# Shaping an antibody against an Lrp/AsnC family regulator

Our target was an Lrp/AsnC family transcriptional regulator from Streptomyces.

Target sequence: MPVTFLGRAPARDLNAVHRTLAALPECRVVAAVTGPDNVLATLWLPGVGDIQRRETALCARLPSLTVTDRIVGLRTVKRMGHLLDEQGRRLGTRPIRPW

Starting antibody Fv, with the heavy and light chains each numbered sequentially: VH: EVQLVESGGGLVQPGGSLRLSCAASGFTISDYEMHWVRQAPGKGLEWVASINLYIRYTSYADSVKGRFTISADTSKNTAYLQMNSLRAEDTAVYYCARDRGPAGYFLDPAFAYWGQGTLVTVSS VL: DIQMTQSPSSLSASVGDRVTITCRASQSVGRLLAWYQQKPGKAPKLLIYSASKLQSGVPSRFSGSRSGTDFTLTISSLQPEDFATYYCQQDLQDPRTFGQGTKVEIK

This is the structural model for those sequences.
């Protein structure tokens, strides 16, 4: 299940925050973005229950990071229709409407 | 084709200064993180400095902090290493390198492209 | 600072041998480890990034693996052109740090 975290960190810590996120094996995207939230990271998590646990762990390891949003998928989940593994291989299809 | 060409090395006395240049072609220097890595004769590799123009970040090894300055001129597509207060232990071949990934994306970093190196000799 | 310790410092092997070089990080670097090959008088060349991903144009006889803070570069069948010095490098934090190198000599 892809989960996108948006957050912010001071400019001086941004490199270290991004590289710590990139070191995680479940990480699929780590990017600097413009605006009040300057950190974007997509992690593949087992389920919805893991979002809060992962956020708590990230904030403990990265005290300069403030998580401001948590989005399941980068697009609306109902439009994706499938899941991918870490290698980009299809794990299955989850129809949005007829589920 | 990605190319990096270093220049500006030479013989300098202790306490002197040099500016190294890294002329880049085949990509826009502001789109990638750039690095300087040095190798003393017969020794291993030592990271010196990095610049990321996208997030406006520079960093330095402790051994050069306060003496060396990394910079870039996007109009010339060139990175620089200004080296001041040079010491004998700064004697090395200096390489510039480009990171593998774009400057705003941090997944899977590595020093993917290297120049040929330029020799700096600090000797009385 | 993260120290990278390579072993062995040097080795001799015959063409066709399986060669294994190890690198240990003094603390976790996750998967952010690269392997470089350097031949005398030449710049380093990237072989492996993110512990196990093969750089474009690198022969498939090269592979990398990770177990915790221990990393391994393997050459499955050594070729004469693989005579070189090999370096690991962590890319988690500044200062970026290299191992001291492993010289591979062909018997």
């Amino acid at each position: 299940m892809p989960v996108t975290f948006l957050g912010r960190a001071p400019a001086r810590d941004l490199n270290a925050v991004h590289r710590t996120l990139a070191a995680l094996p479940e990480c699929r995207v780590v990017a600097a973005v413009t605006g009040p939230d300057n950190v974007l990271a997509t992690l593949w998590l087992p389920g919805v229950g893991d979002i809060q646990r992962r956020e708590t762990a990230l904030c403990a390891r990265l005290p300069s990071l403030t998580v401001t949003d948590r989005i399941v998928g980068l697009r609306t989940v109902k439009r994706m229709g499938h899941l991918l593994d870490e290698q980009g291989r299809r794990l299955g299809t989850r129809p949005i409407r007829p589920w | 084709e990605v190319q990096l060409v270093e220049s500006g090395g030479g013989l300098v006395q202790p306490g002197g200064s040099l500016r190294l240049s890294c002329a880049a072609s085949g990509f826009t220097i502001s789109d990638y993180e750039m690095h300087w890595v040095r190798q003393a004769p017969g020794k291993g590799l030592e990271w010196v400095a990095s610049i990321n123009l996208y997030i406006r970040y520079t960093s330095y090894a402790d051994s050069v902090k306060g003496r060396f300055t990394i910079s870039a001129d996007t109009s010339k597509n060139t990175a620089y290493l200004q080296m001041n207060s040079l010491r004998a232990e700064d004697t090395a071949v200096y390489y510039c390198a480009r990171d593998r990934g774009p400057a705003g994306y941090f997944l899977d970093p590595a020093f993917a492209y290297w120049g040929q190196g330029t020799l700096v000799t600090v000797s009385s | 600072d993260i120290q990278m310790t390579q072993s062995p410092s040097s080795l001799s092997a015959s063409v066709g041998d399986r060669v294994t070089i190890t690198c240990r990080a003094s603390q976790s670097v996750g998967r952010l480890l690269a392997w470089y090959q350097q031949k005398p008088g030449k710049a380093p060349k990237l072989l492996i990034y993110s512990a196990s991903k093969l750089q474009s144009g690198v022969p498939s006889r090269f592979s990398g693996s990770r177990s915790g803070t221990d990393f391994t570069l393997t050459i499955s069948s050594l070729q004469p052109e693989d005579f070189a010095t090999y370096y690991c490098q962590q890319d988690l934090q500044d200062p970026r740090t290299f191992g001291q190198g492993t010289k591979v000599e062909i018997k």

Every structure and binding effect you'll meet here was computed rather than measured.

## The target's helix and neighbouring strand

The first step was heavy-chain Glu33Gln + Ile55Ala + light-chain Leu92Trp. For this variant, we'd expect binding to be far weaker than the starting design's. Heavy-chain Ile55 had rested on target Asn15, Glu33 had grazed target Asn15 and Arg19, and the light-chain Leu92 backbone had hydrogen-bonded to that arginine. The variant couldn't be placed reliably, so we couldn't tell which change mattered. The starting design remained the current lead.

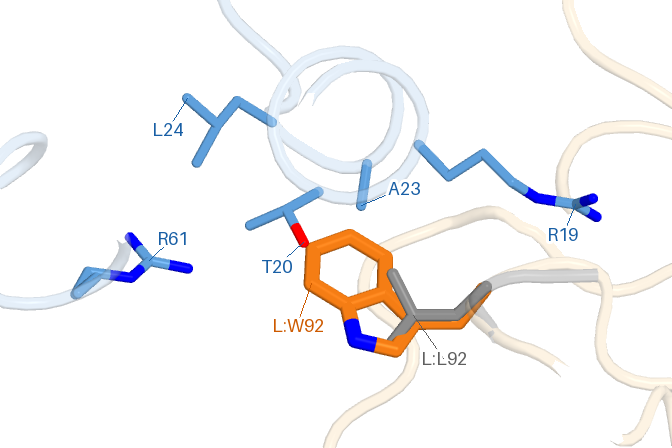
Light-chain Leu92Trp is laid onto the earlier pose, with the old side chain gray, the new one orange, and target residues including Arg19, Ala23 and Arg61 blue. These views use one predicted model apiece and draw its polar contacts as dashes; some don't hold up in repeat predictions, and the text doesn't count them.

Next came heavy-chain Gly104Gln + Leu107Lys + light-chain Asp91Leu, which was predicted to leave the antibody better able to bind, and it became the current lead. Heavy-chain Leu107 had leaned on target Cys27 and Arg28. Lysine instead hydrogen-bonded to the target backbone at Ala22, Leu24 and Cys27. Why might that help? The helix ended there, and exposed carbonyls at a helix end suit a positive charge.

Heavy-chain Gln104 kept glycine's backbone bond to target Ala32 and also reached target Ile96. Light-chain Leu91 kept its backbone bond to target Arg19, although neighbouring Leu92 lost its own. Any of the mutations could have contributed.

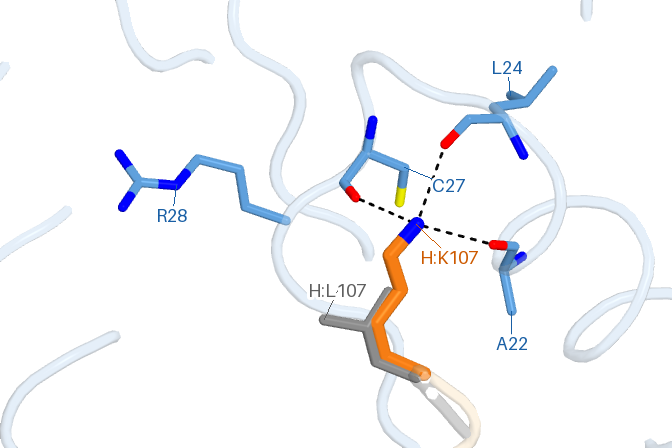
Heavy-chain Leu107Lys is shown in the new pose with target Ala22, Leu24, Cys27 and Arg28.

With light-chain Arg31Val + Arg96Glu, the modelled interaction benefited greatly, and both mutations were carried forward. Light-chain Arg96 had held a positive charge beside target Arg19, and glutamate turned that likely repulsion into a salt bridge. Light-chain Arg31 had by then only brushed target Ala23, whereas valine nestled against Ala23 and Pro25 and made a backbone hydrogen bond with Ala23. Both made chemical sense, but we couldn't divide the credit.

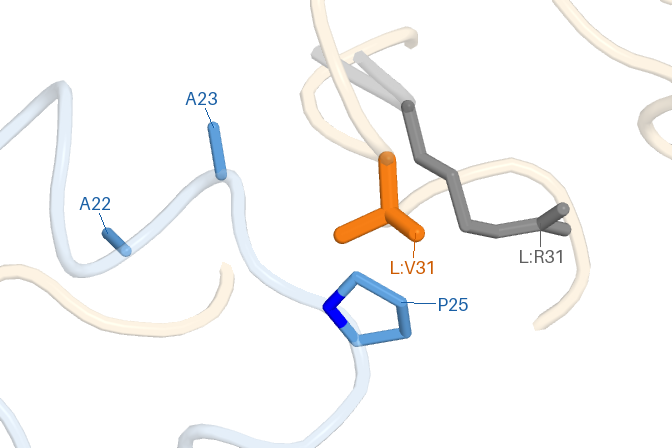
Light-chain Arg31Val appears beside target Ala22, Ala23 and Pro25.

For heavy-chain Ile55Val + light-chain Leu32Met, we'd expect much weaker binding than the current lead's, and neither was kept. Heavy-chain Val55, just one carbon smaller, lost isoleucine's contact with target Asn15. Light-chain Met32 still covered target Ala22 and Ala23 but no longer Arg19. Apparently even conservative swaps could loosen the fit along this helix.

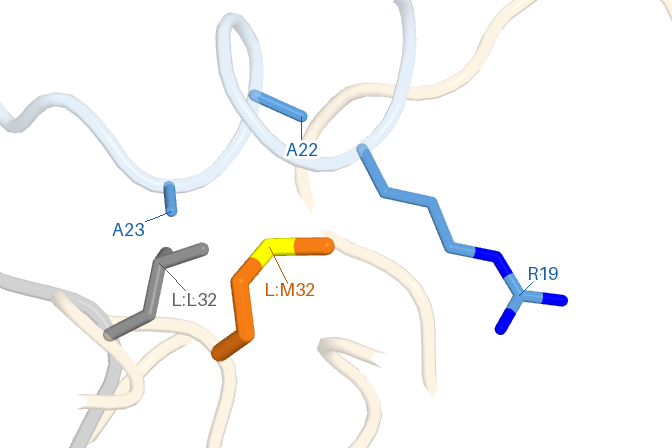
Light-chain Leu32Met is drawn with target Arg19, Ala22 and Ala23.

## CDR-H3 and the surrounding loops

Heavy-chain Tyr57Ser + Gln104Tyr + Lys107Gly was predicted to leave the antibody far less able to bind, so it was dropped. Serine hardly reached target Asn15, where Tyr57 had packed, and glycine gave up lysine's hydrogen bonds at the helix end. Tyr104 preserved the backbone bond to target Ala32, which made the two shortened side chains the likelier explanation.

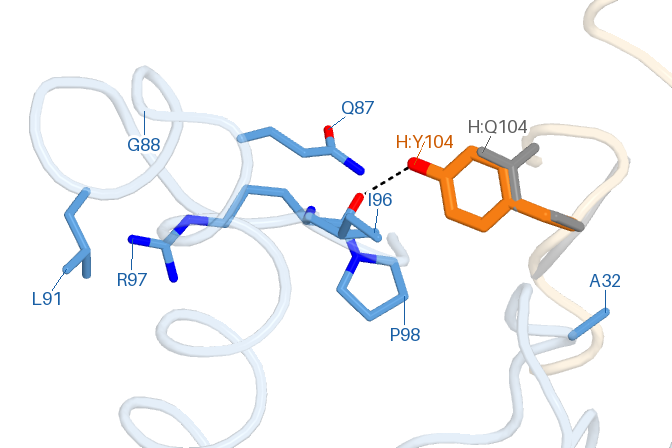
Heavy-chain Gln104Tyr is shown among target residues including Ala32, Gln87 and Ile96.

With heavy-chain Asp31Ser + light-chain Gln93Lys, the computed interaction was essentially unaffected, and the current lead stayed. Heavy-chain position 31 had no lasting contact before or after, while light-chain position 93 went from none to skimming target Arg19. Both seemed peripheral.

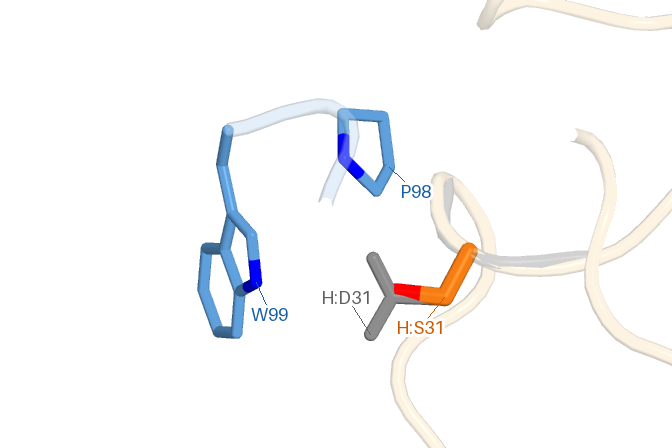
Heavy-chain Asp31Ser appears in the new pose with target Pro98 and Trp99.

Now take heavy-chain Gln104Lys + Lys107Met + light-chain Val31Tyr. Expected binding fell far below the current lead's, and the variant was set aside. It had no trustworthy pose, so we could reason only from the old contacts. Methionine couldn't donate lysine's hydrogen bonds to the helix end, and tyrosine may have been too bulky for valine's place against target Ala23 and Pro25.

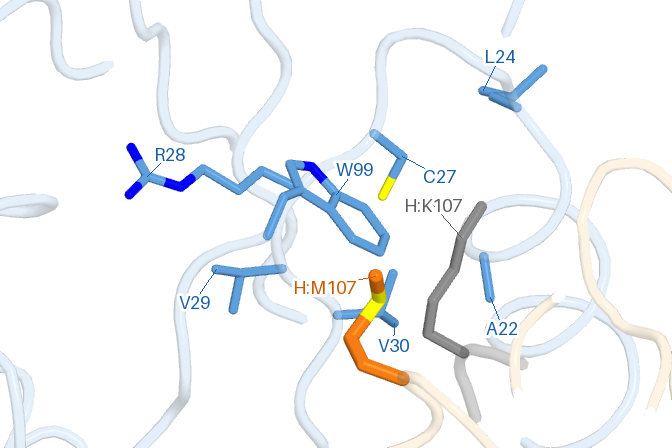
Heavy-chain Lys107Met is drawn with target residues including Ala22, Leu24 and Cys27.

The following step, heavy-chain Gln104Tyr + light-chain Val31Arg, was predicted to leave the antibody much less able to bind and wasn't retained. Restoring arginine traded valine's backbone bond and packing for a glancing touch on target Ala23. Heavy-chain Tyr104 still bonded to target Ala32, while heavy-chain Lys107 stopped packing against target Cys27. This suggested that valine mattered, without isolating it.

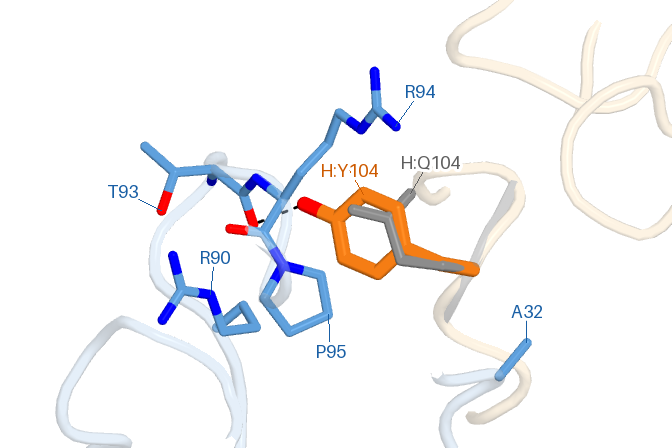
Heavy-chain Gln104Tyr is shown in the new pose with target Ala32, Arg90, Thr93, Arg94 and Pro95.

What about heavy-chain Glu33Asp + Phe106Trp? The modelled interaction suffered badly, and the current lead stood. Aspartate kept the salt bridge that Glu33 by then made with target Arg19. Tryptophan retained phenylalanine's contacts with target His18 and Val30 and added Arg19 and Ala32. But next door, heavy-chain Lys107 lost its hydrogen bonds to target Ala22 and Leu24. Perhaps the larger ring gained its packing at the lysine's expense.

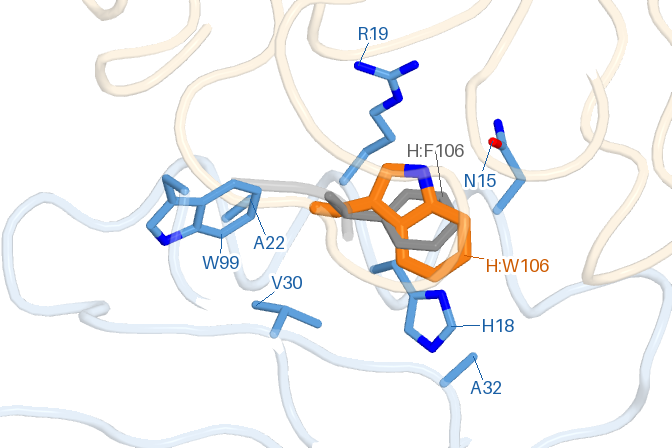
Heavy-chain Phe106Trp appears with target residues including His18, Arg19, Val30 and Ala32.

For heavy-chain Tyr57Leu + Gln104Leu + light-chain Leu32Phe, we'd expect binding far weaker than the current lead's, and it went no further. Heavy-chain Tyr57 had lain against target Asn15, Gln104 had bonded to target Ala32, and light-chain Leu32 had covered target Arg19, Ala22 and Ala23. Phenylalanine might have crowded the helix, but no dependable pose emerged to tell us.

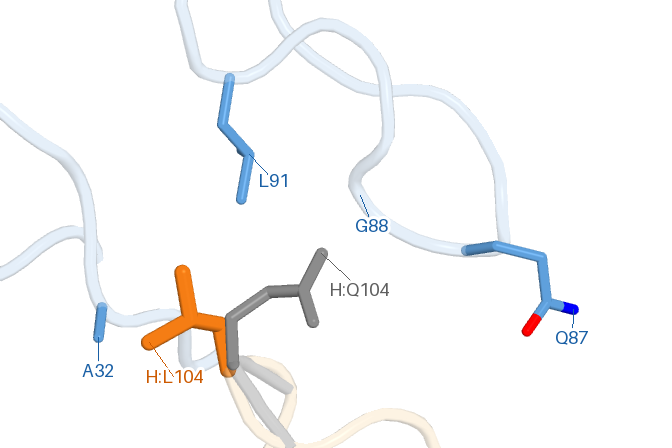
Heavy-chain Gln104Leu is laid onto the earlier pose beside target Ala32, Gln87, Gly88 and Leu91.

## Along the strand, from target Arg28 to Ala32

Heavy-chain Tyr54Phe + Gly101Gln + light-chain Gln93Lys was predicted to leave the antibody better able to bind, and all three entered the current lead. The contacts didn't explain this. Heavy-chain Phe54 sat on target Ala32 as tyrosine had, and the other positions made no persistent contact before or after. Shedding a hydroxyl may have suited a nonpolar spot, or replacing glycine may have steadied CDR-H3.

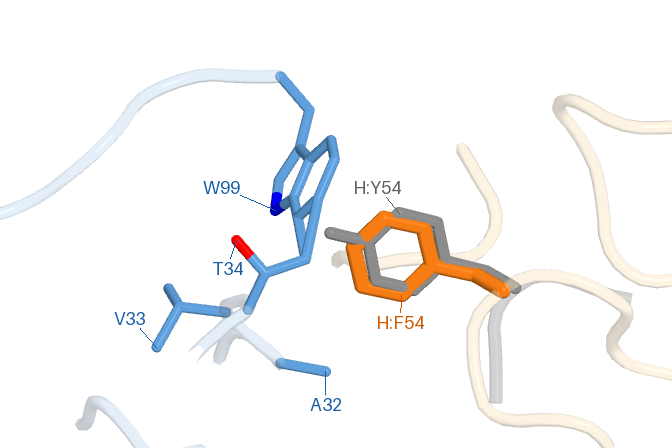
Heavy-chain Tyr54Phe is drawn with target Ala32, Val33, Thr34 and Trp99.

With heavy-chain Gln104Tyr + Lys107Leu + light-chain Lys93Gln, the predicted interaction suffered, so the current lead was unchanged. Leucine returned to target Cys27 and Arg28, giving up lysine's hydrogen bonds. Tyrosine kept the backbone bond to target Ala32 and gained packing against target Pro95 and Ile96, while light-chain position 93 stayed out of steady contact. The added packing apparently couldn't replace the lost polar bonds.

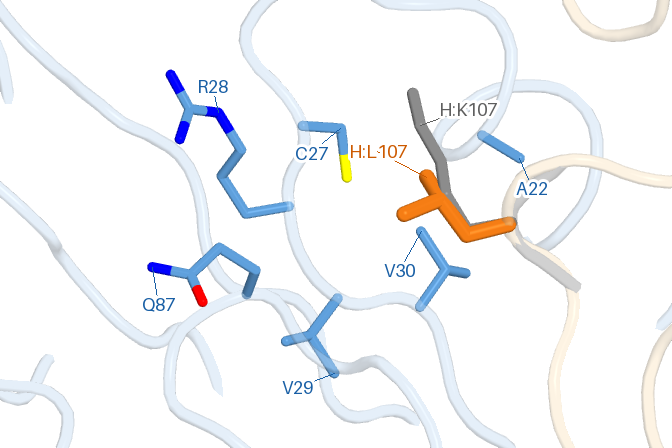
Heavy-chain Lys107Leu appears in the new pose with target residues including Ala22, Cys27 and Arg28.

Then came heavy-chain Tyr105Pro + light-chain Asp94Phe. We'd expect this variant to bind much more weakly than the current lead, and it was discarded. Heavy-chain Tyr105 had rested on target Ala31, which proline scarcely met. On either side, Gln104 exchanged its backbone-to-backbone bond with target Ala32 for other contacts, and Phe106 lost its packing against target Val30. Proline's constrained backbone plausibly disturbed the pairing with the strand. Light-chain position 94 made only marginal contact either way.

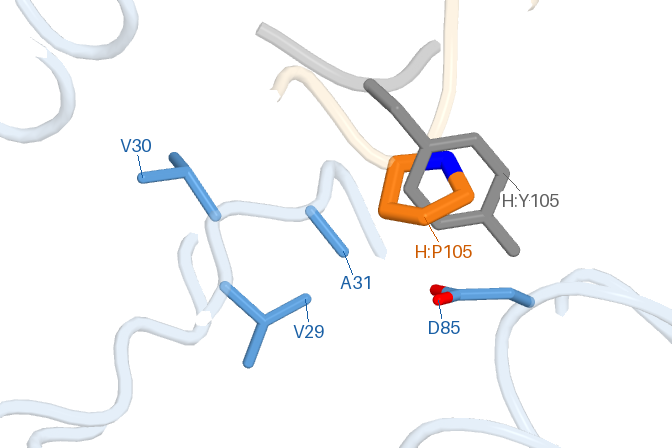
Heavy-chain Tyr105Pro is shown in the new pose with target Val29, Val30, Ala31 and Asp85.

## The light-chain loops and CDR-H2

Light-chain Val29Met + Val31Leu + Leu92Tyr was predicted to leave the antibody far less able to bind and wasn't adopted. Tyr92 kept leucine's contact with target Arg19, adding packing on Ala23 and a hydrogen bond to target Arg61. Leu31, however, held only target Pro25, losing valine's grip on Ala23, and position 29 stayed marginal. Target Arg19 also swapped a salt bridge with heavy-chain Glu33 for one with light-chain Asp94. The losses presumably outweighed the gains.

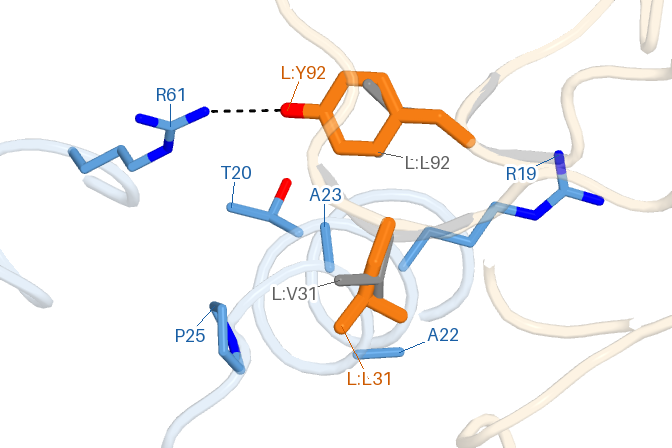
Light-chain Leu92Tyr + Val31Leu appears in the new pose with target residues including Arg19, Ala23, Pro25 and Arg61.

With heavy-chain Ile55Tyr + Gln104Leu, the computed interaction suffered heavily, and the current lead held. Isoleucine had covered target Leu14 and Asn15. Tyrosine left them for target His18 and Ala32, hydrogen-bonding to the histidine. Leu104 kept the backbone bond to Ala32, but target Arg19 again switched from heavy-chain Glu33 to light-chain Asp94. Uncovering the start of the helix, or rearranging those charges, may have been costly.

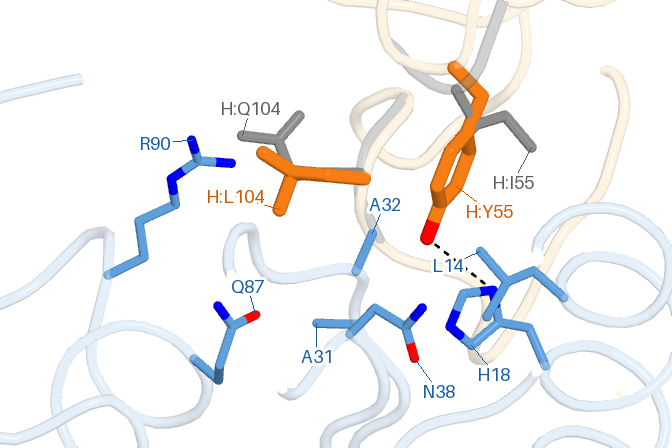
Heavy-chain Gln104Leu + Ile55Tyr is shown in the new pose with target residues including Leu14, His18 and Ala32.

For heavy-chain Phe54Tyr + light-chain Val31Arg + Leu91Asp, all returns to starting residues, expected binding was far weaker than the current lead's, and none was kept. Heavy-chain Tyr54 still met target Ala32, and light-chain Asp91 still bonded to target Arg19 through its backbone. The clearest change was at light-chain position 31, where arginine touched target Pro25 but lost Ala23. Once more that pointed to valine, though not conclusively.

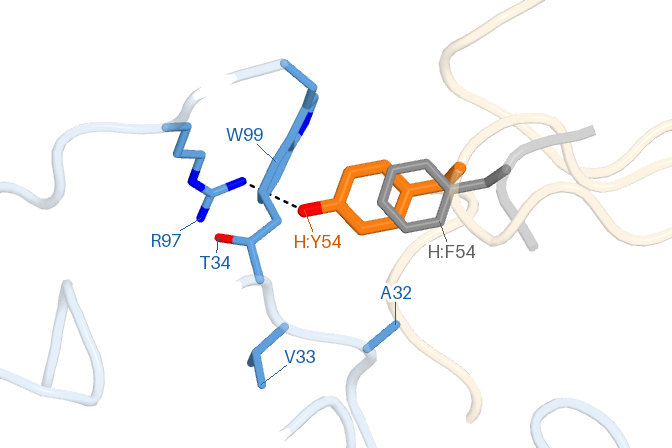
Heavy-chain Phe54Tyr is drawn with target residues including Ala32, Val33 and Thr34.

Heavy-chain Phe54Leu + light-chain Leu91Thr was predicted to leave the antibody much less able to bind, so the current lead remained. The pose shifted. Heavy-chain Leu54 lay against target Ile96 instead of Ala32, light-chain Thr91 lost the backbone bond to target Arg19, and heavy-chain Ile55 came off target Asn15. One or both of the replaced residues may have helped orient the antibody.

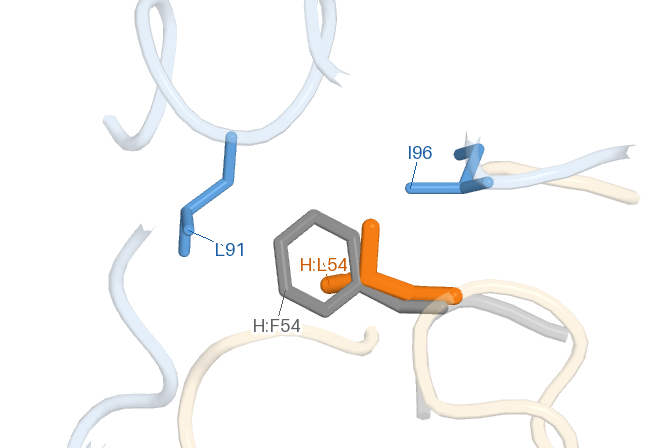
Heavy-chain Phe54Leu appears in the new pose with target Leu91 and Ile96.

## The interface as a whole

The best design overall carried heavy-chain Tyr54Phe + Gly101Gln + Gly104Gln + Leu107Lys and light-chain Arg31Val + Asp91Leu + Gln93Lys + Arg96Glu. Its interface was modelled with confidence, and its predicted binding was far stronger than at the start.

Final sequence: VH: EVQLVESGGGLVQPGGSLRLSCAASGFTISDYEMHWVRQAPGKGLEWVASINLFIRYTSYADSVKGRFTISADTSKNTAYLQMNSLRAEDTAVYYCARDRQPAQYFKDPAFAYWGQGTLVTVSS VL: DIQMTQSPSSLSASVGDRVTITCRASQSVGVLLAWYQQKPGKAPKLLIYSASKLQSGVPSRFSGSRSGTDFTLTISSLQPEDFATYYCQQLLKDPETFGQGTKVEIK

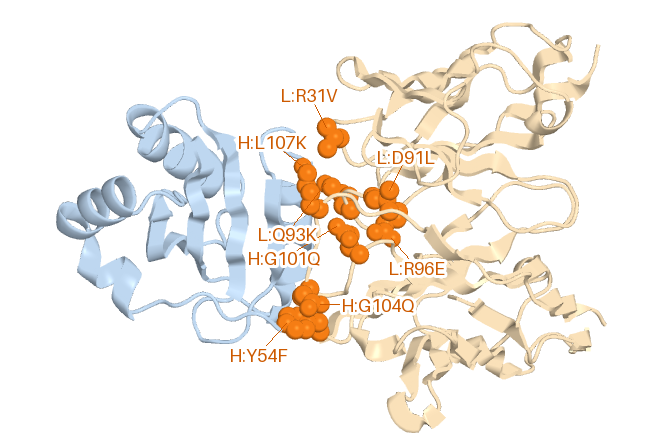
The final complex shows the target in pale blue and the antibody in pale orange, with side chains that differ from the start as orange spheres.

So what did this target want? Remembering that mutations always came in groups, we can say the predictions favored acidic partners for target Arg19, namely heavy-chain Glu33 and light-chain Glu96, with light-chain Leu91 and Leu92 alongside. At the helix end, they favored a positively charged hydrogen-bond donor, heavy-chain Lys107, together with compact, nonpolar light-chain Val31 and Leu32.

Along the strand, they favored backbone pairing from heavy-chain positions 104 and 106 to target Ala32 and Val30, supported by aromatic heavy-chain Phe54, Tyr105 and Phe106. Near target Asn15, they favored keeping heavy-chain Ile55 and Tyr57.

The predictions argued against arginine at light-chain position 96, larger residues at light-chain position 31, proline or extra bulk at heavy-chain positions 105 and 106 respectively, and new packing gained at the cost of hydrogen bonds to the target's backbone.